# Side-chain recognition between a minibinder and 7,8-dihydroneopterin aldolase

The surface covered on bacterial 7,8-dihydroneopterin aldolase combined strands bearing aromatic and acidic side chains, a largely polar helical face, and a loop arginine. A 93-residue minibinder lay across it, making most of its contacts through its first helix.

Target sequence: MGQDKIILAGLEFYGFHGNHPAEQQLGQPFIVDLELYLDLEPAGRTDALEATVNYGQVYRLVQEIVTGRPYKLLEALAAAISDGILAGFPVDEVLVRVKKPRAPLPGSFDYAAVEIRRRRKE

Starting binder sequence: SEADAFQKELEAVIRPFGGEYKKRMAINNQIIDANDERNASKSRRRKAELDERMAELKAERAGVKAVIARLDVKIDAMMPELERLQAEEAARQ

Structure prediction before any mutation:
Amino acid sequence: MGQDKIILAGLEFYGFHGNHPAEQQLGQPFIVDLELYLDLEPAGRTDALEATVNYGQVYRLVQEIVTGRPYKLLEALAAAISDGILAGFPVDEVLVRVKKPRAPLPGSFDYAAVEIRRRRKE
Amino acid sequence: SEADAFQKELEAVIRPFGGEYKKRMAINNQIIDANDERNASKSRRRKAELDERMAELKAERAGVKAVIARLDVKIDAMMPELERLQAEEAARQ
């Protein structure tokens, strides 16, 4: 179990996730941070692009999920991202953080986030 | 009410957010496509062309980022007044 990881931080999209009506109608920005755990020694040894993860393809997967169907809970959105990454990329474990950096209306909290870790079960 | 009118004004400022984020997203996708082609190419000339295109796209993206930042500032400036107006309306009940 290596601690090697790829960090993708600040993936920002506009979505309509949330349980509050204003969130569902007006939308807001969501920021996704990822840590992708895999053995990085082969990529470091070979300098071969195929030995690592294509960051652009990870971005597109996250984009599709965050800008797709809305979720009421950040936990569900984070789980969907985690599942998609583990299914689509050769990583052993993923950490997913989803942040709401601002509420669209007063009376909401300024910031909320969910962070989950998931390992590939096989 | 005055609070209702101000809230509608704030919502009109918020609506362009989605459009600017869509613009940025489209630009990001074009950069990703260009970068993928660059990495697969064996032509030094094609790599240089794609590097130039990515630089142009990044400059365009900076403009969209600036618009988003101005909208953020405007929304932040409007929130306290909406809160005040809503509190005044609630106090009258």

The structures and binding effects described here, however plausible, were computed and not measured.

Initially, the first helix ran from target L26, past the strand residues E12, F13 and Y14, to target Y59, R60 and Q63. The second helix reached target R102. Each variant was made from the best design so far, called the reference, and compared with it. All substitutions were in the binder.

## Y21R, M25W, D36L and E83D

The first variant changed Y to R at position 21, M to W at 25, D to L at 36 and E to D at 83. Binder Y21 had hydrogen-bonded to target E12 and rested against F13, Y14 and P29. M25 had touched target Q63, D36 had hydrogen-bonded to target N54 and Q57, and E83 had no steady partner.

Together, the substitutions seemed to diminish predicted affinity greatly. The variant could not be placed reliably on the target, so the cause remained unresolved.

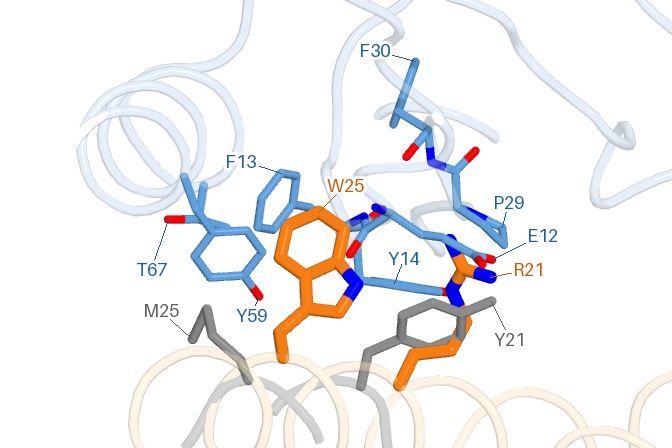
Y21R and M25W laid onto the earlier pose, with old side chains gray, new ones orange, and target residues including E12, Y14 and Y59 blue. Dashes in these pictures mark polar contacts in a single prediction; some don't hold up in repeat predictions, and the text doesn't count them.

## D72E

D to E at position 72 lengthened a side chain that formed a salt bridge with target R102. In summary, the prediction was a neutral change. Glutamate touched the arginine without the bridge, suggesting that this ion pair was dispensable. The starting design remained the reference.

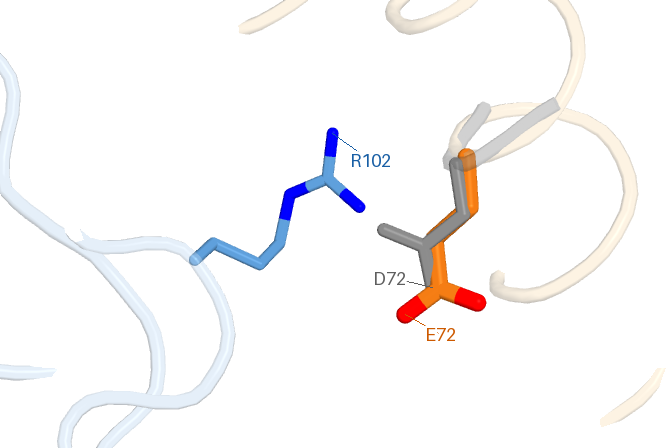
D72E beside target R102.

## Y21L and M25H

Y to L at position 21 removed the ring lying on the target's strands, while M to H at 25 altered a contact with target Q63. With both introduced, binding was predicted to weaken sharply.

Leucine retained only target Y14, although histidine touched target F13 and hydrogen-bonded to Q63. Losing the tyrosine's broad coverage was a likely, though not isolated, cause.

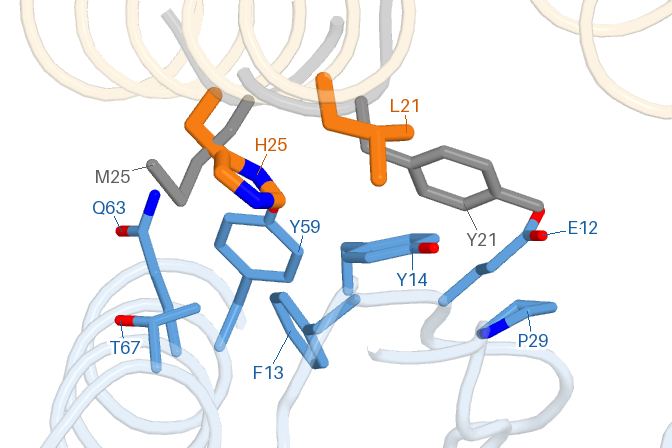
Y21L and M25H with target E12, F13, Y14, P29 and Q63.

## F17E

F to E at position 17 replaced a ring resting on target Y14. When binding was modelled, the result was a gain over the reference, and the substitution was carried forward.

Glutamate formed a salt bridge with target R102. Charge pairing plausibly helped, since a long acidic side chain can reach an arginine while remaining partly hydrated.

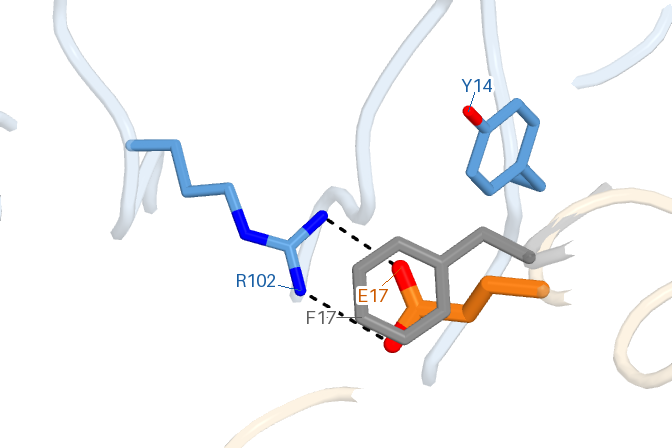
F17E with target Y14 and R102.

## G18Y

G to Y at position 18 added a ring where glycine had only grazed target Y14. The substitution seemed to leave predicted affinity intact and was not retained. Tyrosine lay against target Y14 and F16, but that extra aromatic contact alone brought no evident benefit.

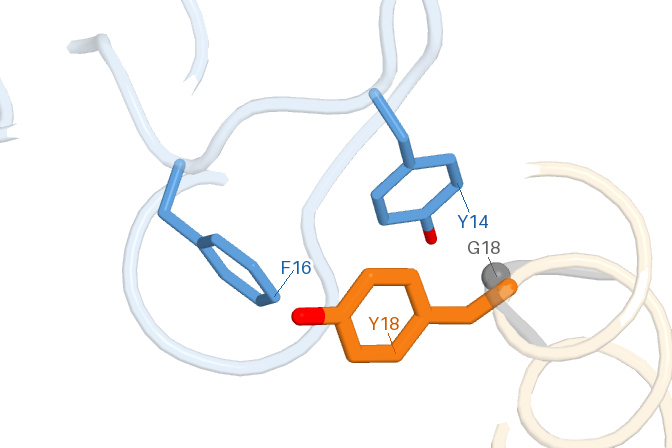
G18Y with target Y14 and F16.

## N29W and D36L

This variant changed N to W at position 29 and D to L at 36. N29 had hydrogen-bonded with target R60 and Q63, and D36 with target N54 and Q57. The computed verdict was a large setback.

No dependable binding geometry emerged. Hydrophobic replacements probably suited this polar patch poorly, and both variants containing L36 had now lacked a reliable placement.

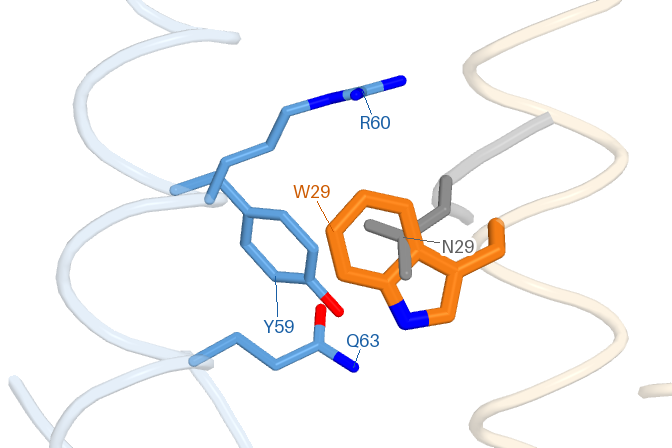
N29W with target Y59, R60 and Q63.

## K47R

K to R at position 47 altered a second-helix residue with no steady target contact. With arginine introduced, binding was expected to stay about the same. It preserved the charge and likewise found no partner, and the reference stood.

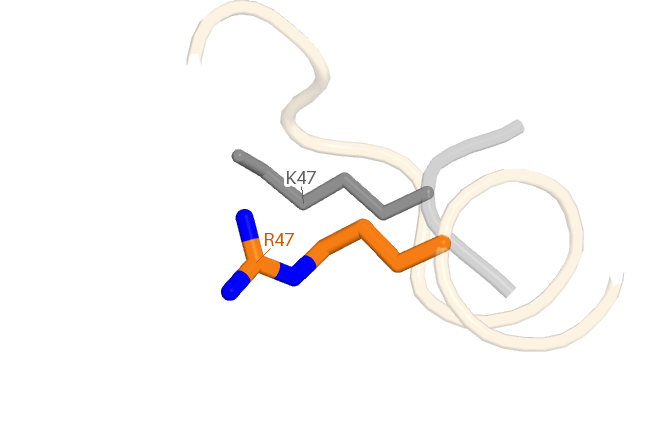
K47R, with no target residue near enough to draw.

## E17D and N28L

E to D at position 17 shortened the partner of target R102, and N to L at 28 replaced a residue hydrogen-bonded to target Y59. Modelled binding showed a large loss relative to the reference.

Aspartate made no lasting contact, and leucine touched Y59 without a hydrogen bond. Binder Y21 also lost target F13 and P29. Shorter reach, lost polarity or both could have unsettled the helix.

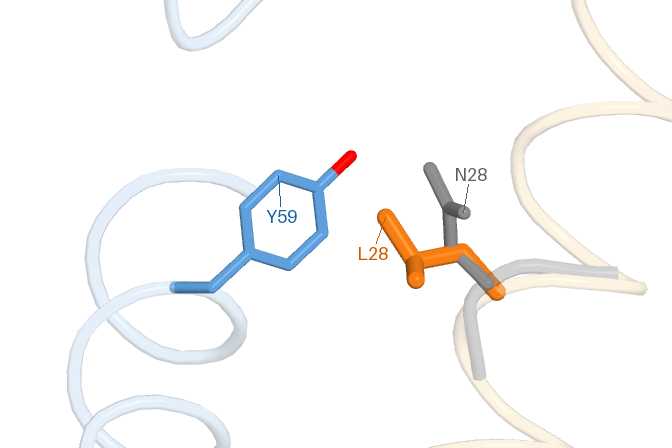
N28L beside target Y59.

## R24K, M25T, N29E and I32Q

The substitutions were R to K at position 24, M to T at 25, N to E at 29 and I to Q at 32. The old residues had contacted, respectively, target E12; Q63; R60 and Q63; and G56 and Y59. The combination seemed to diminish predicted affinity severely.

K24 kept the salt bridge to target E12, and T25 still met Q63. E29 lost target R60, which hydrogen-bonded to Q32 instead. Binder Y21, N28 and D36 each lost a contact, suggesting that the rearranged polar network fitted less well.

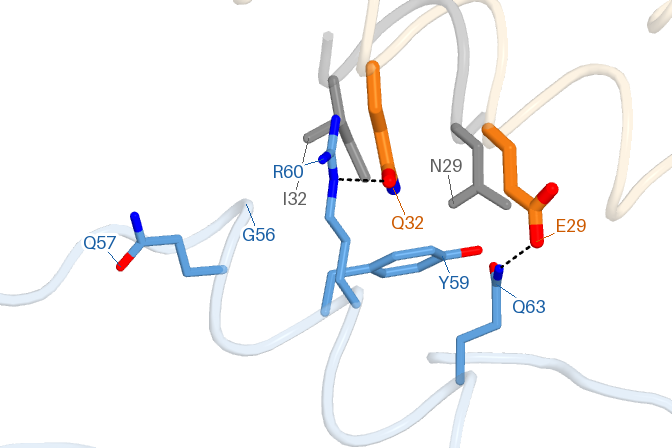
I32Q and N29E with target G56, Q57, Y59, R60 and Q63.

## E17F, R24L, D72E and M79K

This variant changed E to F at position 17, R to L at 24, D to E at 72 and M to K at 79. E17 and D72 had formed salt bridges with target R102, which M79 grazed, and R24 had paired with target E12. Overall, the predicted change was neutral, and none was kept.

F17 touched target Y14, P29 and R102, and L24 touched E12. E72 scarcely reached R102, while K79 brought a like charge near it. New contacts may have compensated: binder M25 met target F13 and T67, and binder K65 paired with target E12.

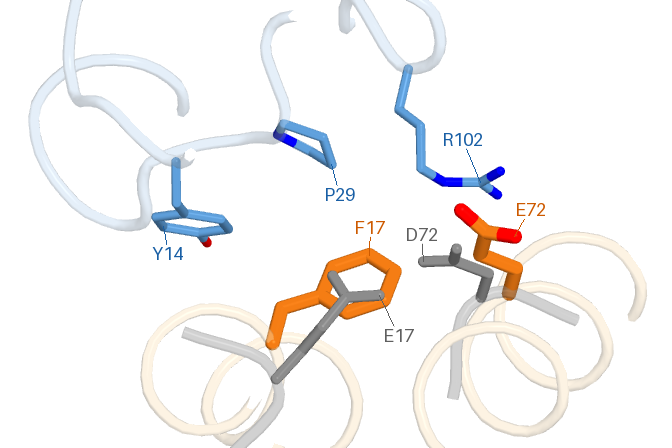
E17F and D72E with target Y14, P29 and R102.

## I32L and D33N

I to L at position 32 reshaped a contact with target G56 and Y59, and D to N at 33 neutralized a partner of target R60. With both introduced, predicted binding stayed about the same, as did the reference.

Leucine met target Y59 and R60, and asparagine hydrogen-bonded to R60. Binder D36 took up a salt bridge with that arginine, perhaps replacing the lost one.

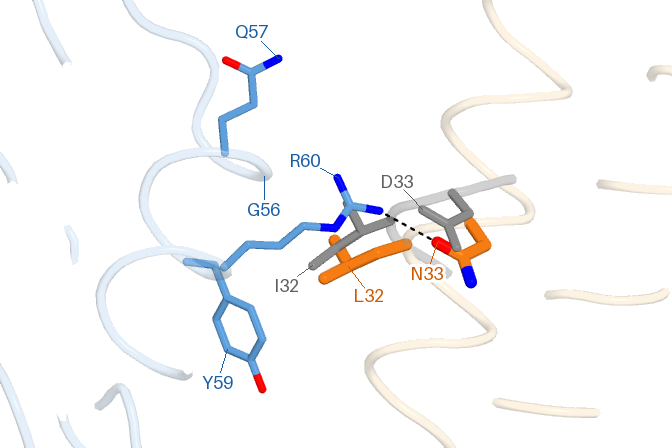
I32L and D33N with target G56, Q57, Y59 and R60.

## E9L, G18Y, R24F and E52Q

The changes were E to L at position 9, G to Y at 18, R to F at 24 and E to Q at 52. G18 had grazed target Y14, R24 had paired with target E12, and neither glutamate had a steady partner. Computed binding showed a gain over the reference, and all four were carried forward.

Y18 lay against target Y14 and F16, and F24 against E12, while L9 and Q52 remained unengaged. Binder M25 gained target F13 and T67, and binder K65 paired with E12. These shifts had also accompanied L24, so removing the arginine may have allowed them, but no single substitution could be credited.

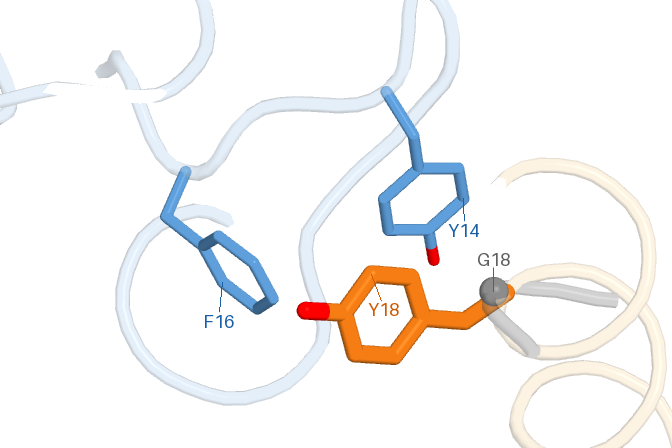
G18Y beside target Y14 and F16.

## E11D and N28S

E to D at position 11 and N to S at 28 shortened the partners of target L26 and Y59, respectively. The pair seemed to diminish predicted affinity. Both contacts survived, but the hydrogen bond to Y59 disappeared, as it had with leucine, making its loss a plausible cause.

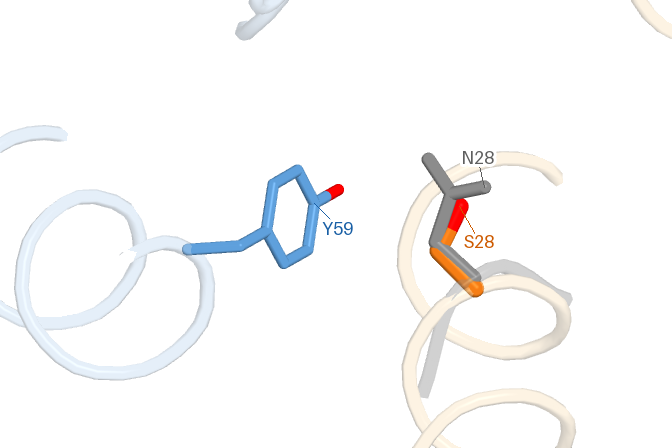
N28S beside target Y59.

## E11L, Y21V, K65H and E83V

This variant changed E to L at position 11, Y to V at 21, K to H at 65 and E to V at 83. E11 had touched target L26, and Y21 target F13, Y14 and P29. K65 had paired with target E12, and E83 had brushed target L105. The prediction amounted to a major setback.

Leucine kept its contact and V83 had none. V21 lost target P29, and histidine scarcely reached E12. Reduced strand coverage and the missing salt bridge probably outweighed new contacts with target R60 and R102.

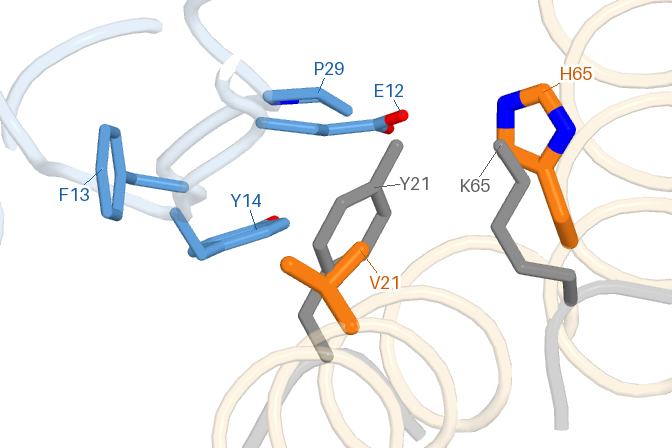
Y21V and K65H with target E12, F13, Y14 and P29.

## V73A

V to A at position 73 trimmed a second-helix residue without a steady target partner. With alanine in place, binding was expected to remain much the same. It too made no lasting contact, and the reference was kept.

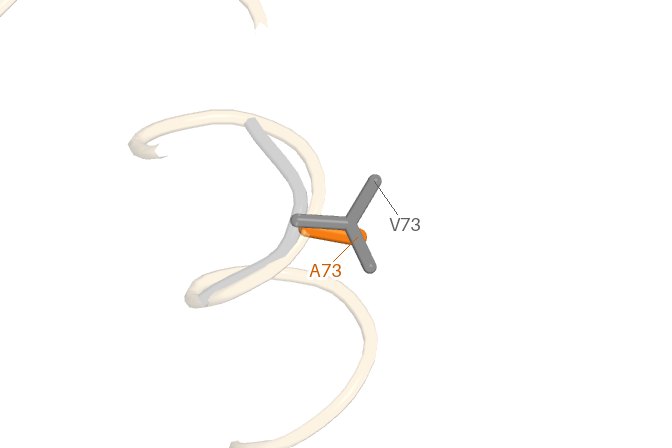
V73A, with no target residue close enough to show.

## E17F and K22I

E to F at position 17 removed a salt bridge to target R102, while K to I at 22 changed an unengaged residue. Modelled binding was on a par with the reference, which stayed in place.

Phenylalanine covered target Y14 and P29, and isoleucine found no partner. Binder D76 paired with target R102, possibly explaining why glutamate was dispensable in this background.

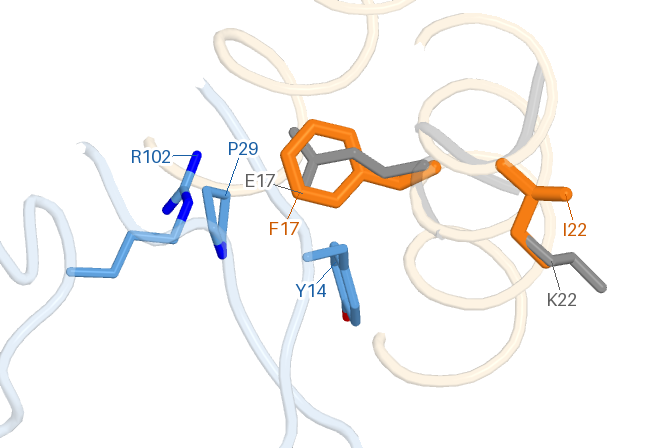
E17F and K22I with target Y14, P29 and R102.

## E17Q, Y18R, D72E and Q86R

The substitutions were E to Q at position 17, Y to R at 18, D to E at 72 and Q to R at 86. E17 and D72 had paired with target R102, Y18 had covered target Y14 and F16, and Q86 had been unengaged. The set seemed to leave predicted affinity intact and was not adopted.

Q17 hydrogen-bonded to target R102, E72 kept the salt bridge, and R86 stayed free. R18 retained both aromatic partners and hydrogen-bonded to the backbone of target L26. The replacements apparently did similar work.

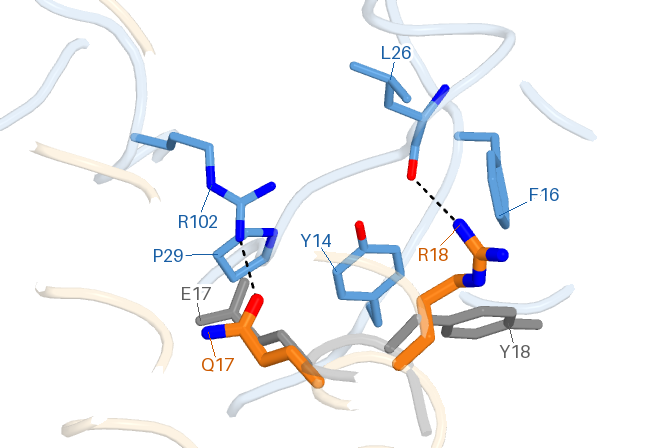
Y18R and E17Q with target Y14, F16, L26, P29 and R102.

## P16Q and I32V

P to Q at position 16 replaced a first-helix residue with no steady partner, and I to V at 32 trimmed one touching target G56 and Y59. In sum, the prediction was an improvement, and both were kept.

Glutamine made no steady contact, valine retained only G56, and binder M79 gained target R102. These contacts did not clearly explain the gain. Removing proline may have regularized the helix, or valine may have fitted better.

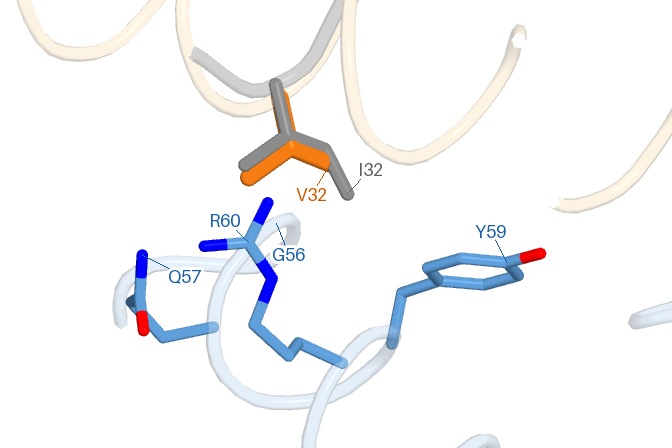
I32V with target G56, Q57, Y59 and R60.

## The resulting design and the target's preferences

The best design carried E9L, P16Q, F17E, G18Y, R24F, I32V and E52Q. It was predicted to bind far better than the start, with a confidently modelled interface.

Final binder sequence: SEADAFQKLLEAVIRQEYGEYKKFMAINNQIVDANDERNASKSRRRKAELDQRMAELKAERAGVKAVIARLDVKIDAMMPELERLQAEEAARQ

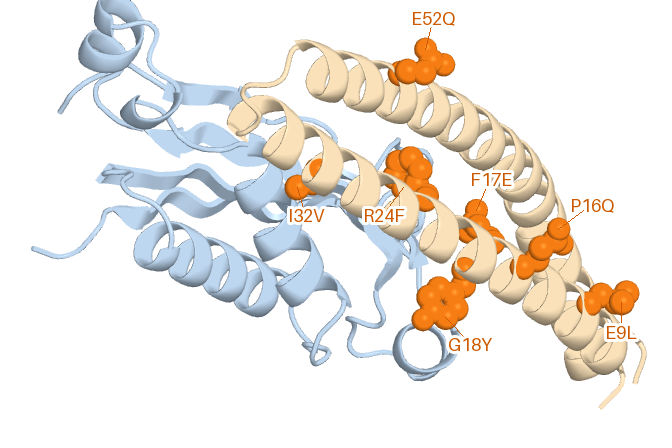
The final complex, with the target pale blue, the binder pale orange, and side chains differing from the start as orange spheres.

Over the strands, the predictions favored broad side chains: binder Y21 on target F13, Y14 and P29, with M25 reaching target F13, Q63 and T67. Tyrosine or arginine at position 18 could cover target Y14 and F16. A hydrophobic residue at 24 was compatible with target E12 when binder K65 supplied the countercharge.

On the helical face, they favored polar partners: N28 for target Y59, N29 for target R60 and Q63, and D36 for target N54 and Q57, with a modest aliphatic residue at 32 and aspartate or asparagine at 33. Near target R102 they favored acidic residues at 17 and 72, although neither salt bridge proved indispensable.

The changes to avoid, on these predictions, were replacing the ring at 21, removing the amides at 28 and 29, and placing leucine at 36. Each occurred only alongside other substitutions, so the warnings rested on recurring patterns rather than isolated effects.